Q: What surface of the target does the binder cover?

A: It covers a patch of strands and loops, mixing charged and nonpolar side chains, on a bacterial protein containing a transcriptional coactivator p15 (PC4) C-terminal domain. All structures and effects of sequence changes here are computed, not measured.

Q: The target sequence is: MAETVDEITISFEEEGLLVREELDKVILSRGAWTTILFKYREMDRARVDYGPVAFSVRRYKKTGGEYKQQSKFNISNVEQGRKIAEALLDWAKDMPETEPKPAKPAAKKPAAKKAK

The starting 70-residue minibinder is: NNASSLSNASPRFLRRLRVNARIQARDAREEGREKVEDRIEKHLRVAREKGAYEDAKAAFREFGIPVPDD

Co-folded model of the target and the binder:
């Protein structure tokens, strides 16, 4: 349970031993809805070493002073990550940095309904 | 044999403990020990709680990470 964005981690342990390790994170947005891009590795099924470095975008909602994970989207490898980054950079070059938003932005679609 | 700290933890846990020590030792060589020091200390603490402290120290030493006797 994390009370600040800096405390949010996707590292996970079984019996005190790492199974998934957060290697880095980039905060994409802050606030009551916080979106973070993580770089991580996770043990293979045999638990003999980590698999390839992967990425995950996770969304958190701050409720009662604590951040709770609401959804995630995993990016399986560096190649997929590169394709996403290149596409987003290409699309973004032709777009305004921010569109005018009503007072209730972000809430247009319920979070994570399609992420299942 | 009581020195068989070998016996207080399950064989599955001991395998995972050794794997994690090997990986942390590799990380220390690649990134610098200071960046993994907290993980090494936590690893040793977890091992102590599970009765495998000597096993963890031996694993770190096998993989080239000096661990004090204190």
């Amino acid at each position: 349970m994390a009370e600040t964005v800096d405390e949010i981690t996707i590292s996970f342990e079984e019996e005190g031993l790492l199974v998934r390790e957060e290697l880095d994170k980039v905060i994409l947005s802050r606030g009551a809805w916080t979106t973070i891009l993580f770089k991580y590795r996770e043990m293979d099924r045999a638990r003999v070493d980590y698999g390839p470095v992967a990425f995950s975008v996770r969304r958190y909602k701050k409720t009662g002073g604590e951040y709770k994970q609401q959804s995630k989207f995993n990016i399986s490898n560096v190649e997929q990550g590169r394709k996403i980054a290149e596409a987003l950079l290409d699309w973004a070059k032709d777009m305004p940095e921010t569109e005018p938003k009503p007072a209730k932005p972000a809430a247009k679609k319920p979070a994570a309904k399609k992420a299942k | 044999n009581n020195a068989s700290s070998l016996s207080n933890a399950s064989p599955r846990f001991l395998r995972r403990l050794r794997v994690n020590a090997r990986i942390q030792a590799r990380d220390a060589r690649e990134e610098g020990r200071e960046k993994v020091e907290d993980r090494i200390e936590k690893h040793l603490r977890v091992a102590r709680e599970k009765g495998a402290y000597e096993d963890a120290k031996a694993a770190f030493r096998e993989f080239g990470i000096p661990v004090p006797d204190d």

Is the binder's L17K variant worse at binding than this parent sequence?

A: Yes, it is predicted to be far worse. Binder L17, in helix 2, only grazes target L17, yet with lysine the design has no reliable placement. That slight contact doesn't explain the loss; perhaps the leucine supports the binder's own fold.

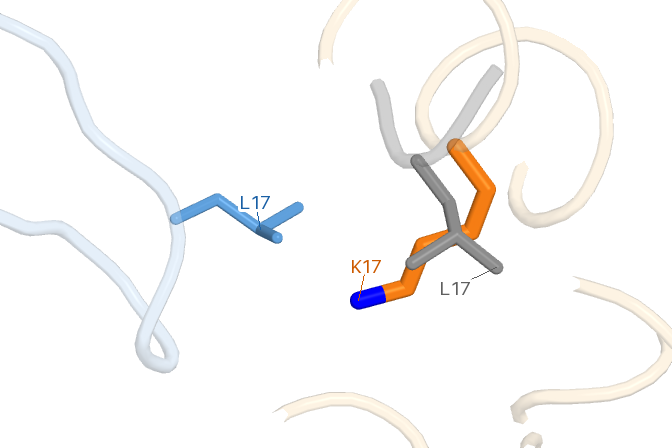
L17K laid onto the parent's pose near target L17, with the old side chain gray, the new one orange and target residues blue. These views use one predicted model apiece and draw its polar contacts as dashes; the description keeps to bonds found in a majority of the models.

Q: Does R16E+R26N improve binding, or is it a liability?

A: It's a severe predicted liability, leaving no dependable pose. In the parent's helix 2, R16 forms a salt bridge with target E14, and R26 with target D49. Removing both positive charges and adding an acid probably suits these partners poorly.

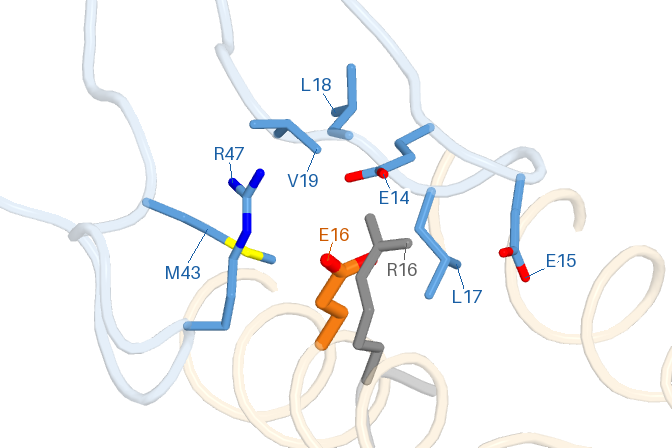
R16E among target E14, E15, L17, M43 and R47.

Q: Does I23Q reduce how well the binder holds on?

A: No, the predicted hold becomes much firmer, and this becomes the parent sequence. The helix 2 isoleucine lies against target M43, D49 and Y50, whereas glutamine meets R41 and Y50. Binder R16 also gains a salt bridge to target E15. An amide may suit this partly polar spot better.

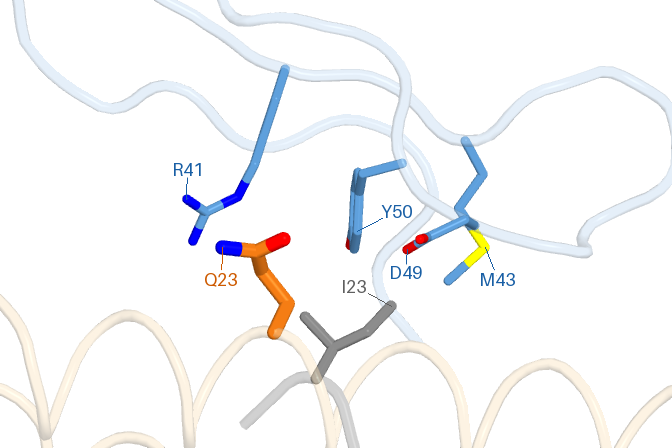
I23Q beside target R41, M43, D49 and Y50.

Q: Does V46K weaken the interaction?

A: Yes, it weakens the modelled interaction. V46, in helix 3, rests on target G16 and L17. Lysine gives up the L17 contact and pairs with target E13, but binder K42 loses its own bridge to E13, so the swap seems merely to relocate a charge pair.

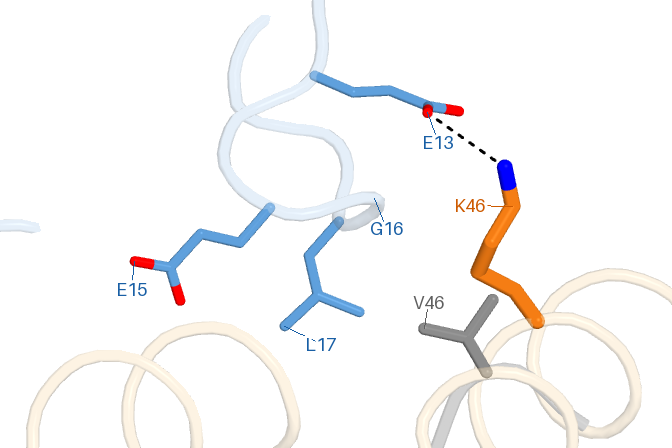
V46K near target E13, E15, G16 and L17.

Q: Is L17I+D27N likely to gain or lose affinity?

A: It is expected to lose a great deal. In helix 2, isoleucine still touches target L17, while position 27 trades a salt bridge with target R41 for a hydrogen bond to target E21. Binder Q23 also loses R41. Letting go of that arginine may be costly, though neither swap is isolated.

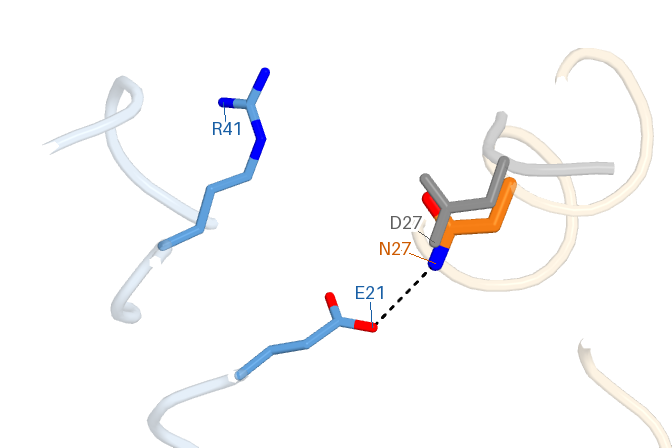
D27N with target E21 and R41.

Q: Is Q23S a gain-of-affinity swap?

A: No, predicted affinity falls sharply. Serine hydrogen-bonds to target R41 and still meets Y50, but binder R15, V19 and R26 lose contacts with target R47, V48 and D49, respectively. Glutamine's length may help seat the helix along that loop.

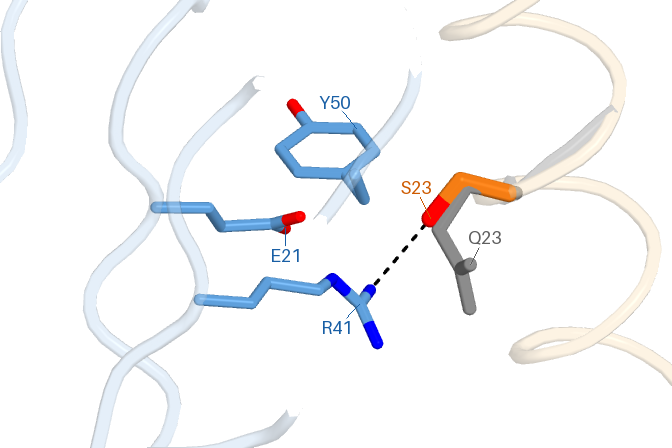
Q23S near target E21, R41 and Y50, with the parent laid onto the new pose.

Q: Is F13V+V19N worse at binding than the parent sequence?

A: Yes, it is computed to be much worse, with no trustworthy placement. In the parent's helix 2, F13 covers target E15 and L17, and V19 nestles against target M43, V48, D49 and Y50. Shrinking one and making the other polar plausibly erodes that packing.

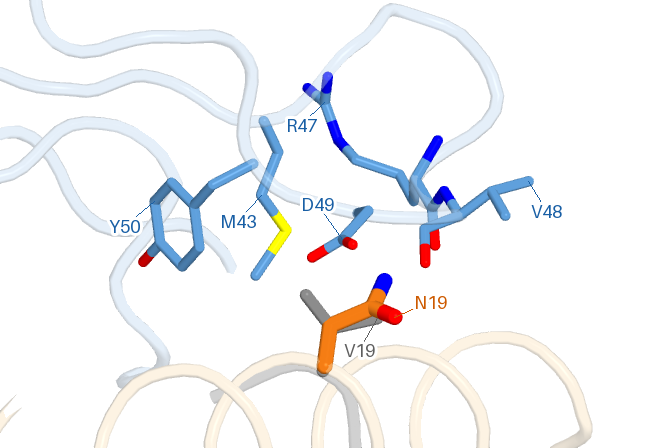
V19N laid onto the parent's pose near target M43, V48, D49 and Y50.

Q: Does F13I+R15E help binding, or is it a liability?

A: It's a large predicted liability. In helix 2, isoleucine keeps target E15 but loses target L17. Binder R15 lies along target R47, whereas glutamate only brushes V48. Binder N20 also loses its hydrogen bond to the target L18 backbone. Either swap could be responsible.

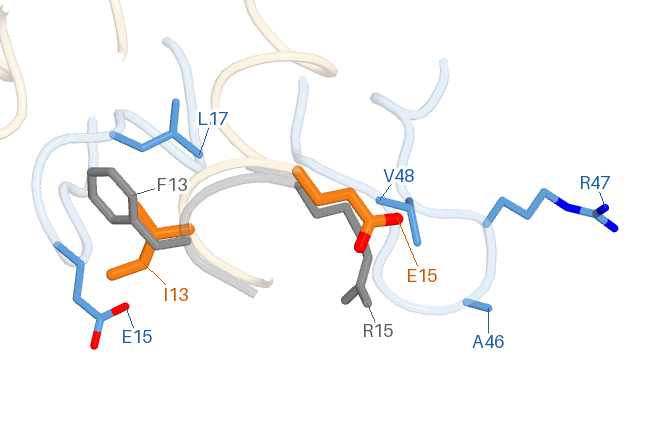
F13I+R15E with target E15, L17, R47 and V48.

Q: Does R16A+R39P loosen the binder's hold?

A: Yes, the predicted hold is greatly reduced, and the pose becomes uncertain. The swaps remove salt bridges from R16 to target E14 and E15, and from R39 to target E21. Proline may also disrupt helix 3.

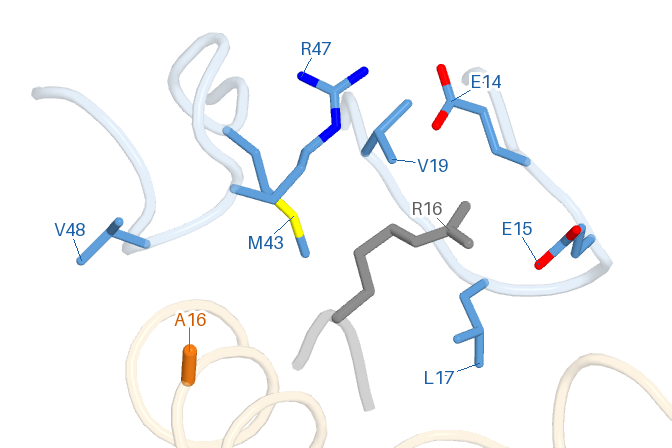
R16A laid onto the parent's pose near target E14, E15, M43 and R47.

Q: Does R26K weaken the interaction?

A: No, the modelled interaction is essentially unaffected, and the parent sequence stays. Lysine loses the salt bridge to target D49 and finds no lasting partner, suggesting that this bridge is dispensable here.

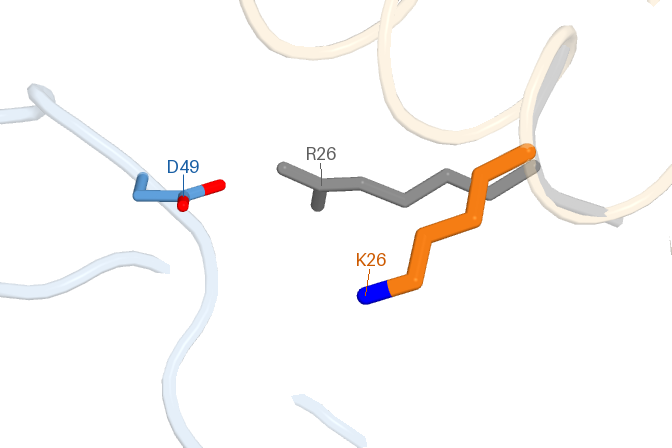
R26K beside target D49.

Q: Is R16L+H43L likely to gain or lose affinity?

A: It is expected to gain, and it becomes the parent sequence. L16 gives up arginine's salt bridges and sits against target E14, L17, V19, M43 and R47, while binder R12 picks up a bridge to E14. Position 43, in helix 3, only skims target L17 before and after. Leucine plausibly suits the largely nonpolar patch around position 16, but the credit belongs to the pair.

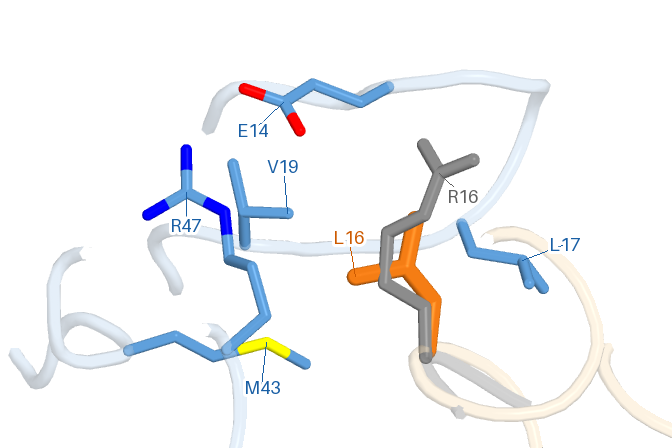
R16L among target E14, L17, V19, M43 and R47, with the parent laid onto the new pose.

Q: Does R12H+V19T raise affinity?

A: No, predicted affinity is about unchanged, so neither swap is kept. In helix 2, histidine replaces salt bridges to target E14 and E15 with a hydrogen bond to E14 and contact with E15. Threonine, shaped much like valine, retains its neighbours and hydrogen-bonds to the target R47 backbone.

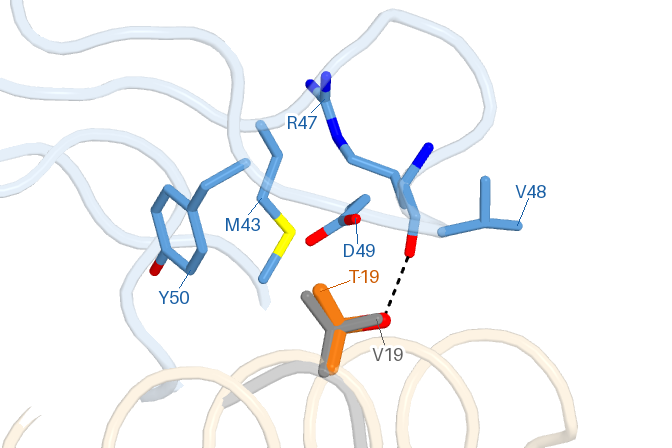
V19T with target M43, R47, V48, D49 and Y50.

Q: Is L43F worse at binding than the parent sequence?

A: Yes, it is predicted to be worse. Phenylalanine makes fuller contact with target L17 than leucine does, so the contacts don't explain the decline.

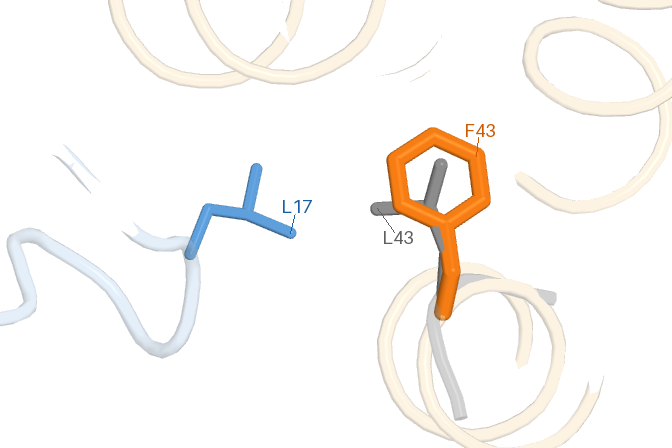
L43F beside target L17.

Q: Does R12L+Q23M improve binding, or is it a liability?

A: It's a major predicted liability. Position 12 loses its bridges to target E14 and E15. Methionine meets target R41 and Y50 as glutamine does, but lacks the amide, and binder L16 loses touch with target E14, V19 and R47.

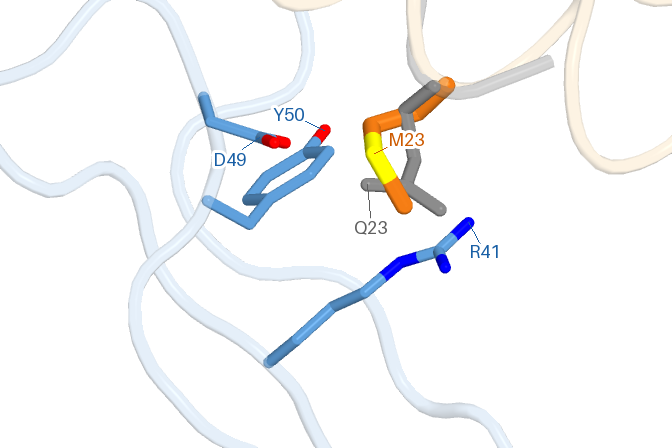
Q23M near target R41, D49 and Y50.

Q: Does N20K+R22E reduce the binder's hold?

A: Yes, the predicted hold drops steeply, and no convincing pose remains. In the parent's helix 2, N20 hydrogen-bonds to target Y50 and the L18 backbone, while R22 bonds to the target V48 backbone and pairs with D49. Lysine probably cannot reproduce asparagine's bonds, and glutamate may repel D49.

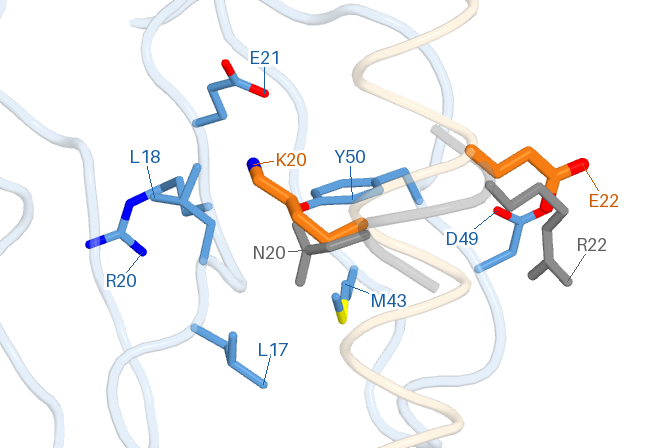
N20K+R22E laid onto the parent's pose near target L18, D49 and Y50.

Q: Does R12L alone weaken the interaction?

A: No, the modelled interaction is about the same, and the parent sequence stays. Leucine touches target E15 but forfeits the bridges to E14 and E15, which therefore seem optional. This points to Q23M as the damaging swap in R12L+Q23M.

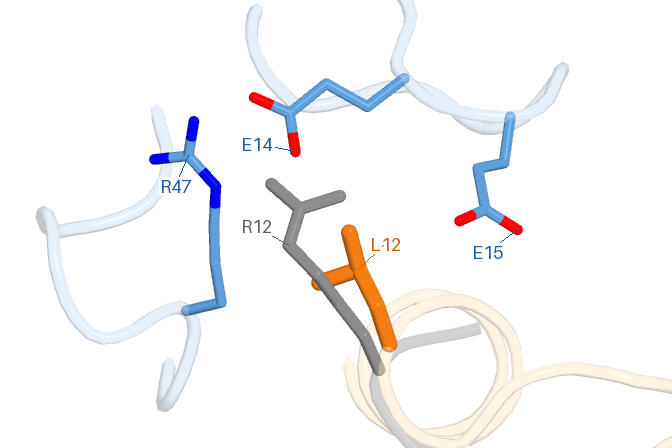
R12L near target E14, E15 and R47.

Q: Which design is best overall?

A: R16L+I23Q+H43L, predicted to bind far better than the start, with a confidently modelled interface. Its sequence is: NNASSLSNASPRFLRLLRVNARQQARDAREEGREKVEDRIEKLLRVAREKGAYEDAKAAFREFGIPVPDD

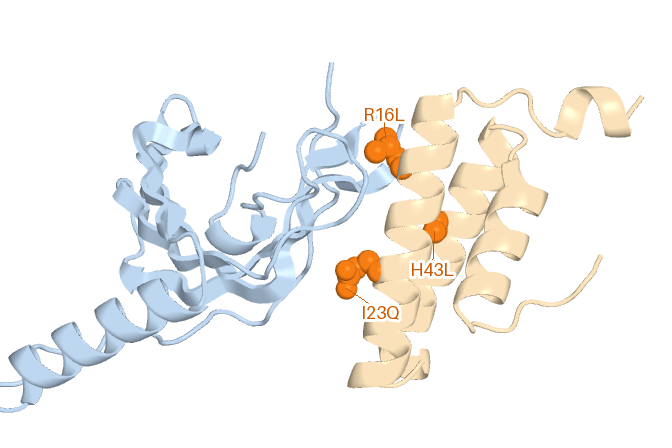
The whole final complex, with the target pale blue, the binder pale orange and the side chains of R16L+I23Q+H43L as orange spheres.

Q: What does this target want from a binder?

A: The predictions favor an interface carried mainly by helix 2. The clearest preference is glutamine at binder position 23, against target R41 and Y50, where isoleucine, serine and apparently methionine fare much worse. Binder F13, L16 and V19 supply nonpolar cover around target L17, M43 and V48, with L16 favored in combination with L43, and threonine tolerated at 19 alongside R12H.

Around them, binder N20 and R22 hydrogen-bond to the target backbone and D27 pairs with target R41, though the evidence for these comes from paired swaps. Helix 3 adds R39 and K42 opposite target E21 and E13, and a small nonpolar V46 against target L17. The salt bridges of binder R12 and R26 each appear expendable.

The predictions argue against lysine at binder positions 17 or 46 and phenylalanine at 43. Less directly, they discourage shrinking F13, putting proline at 39, or replacing the arginines at 15, 16 or 22 with acids on this acid-rich surface.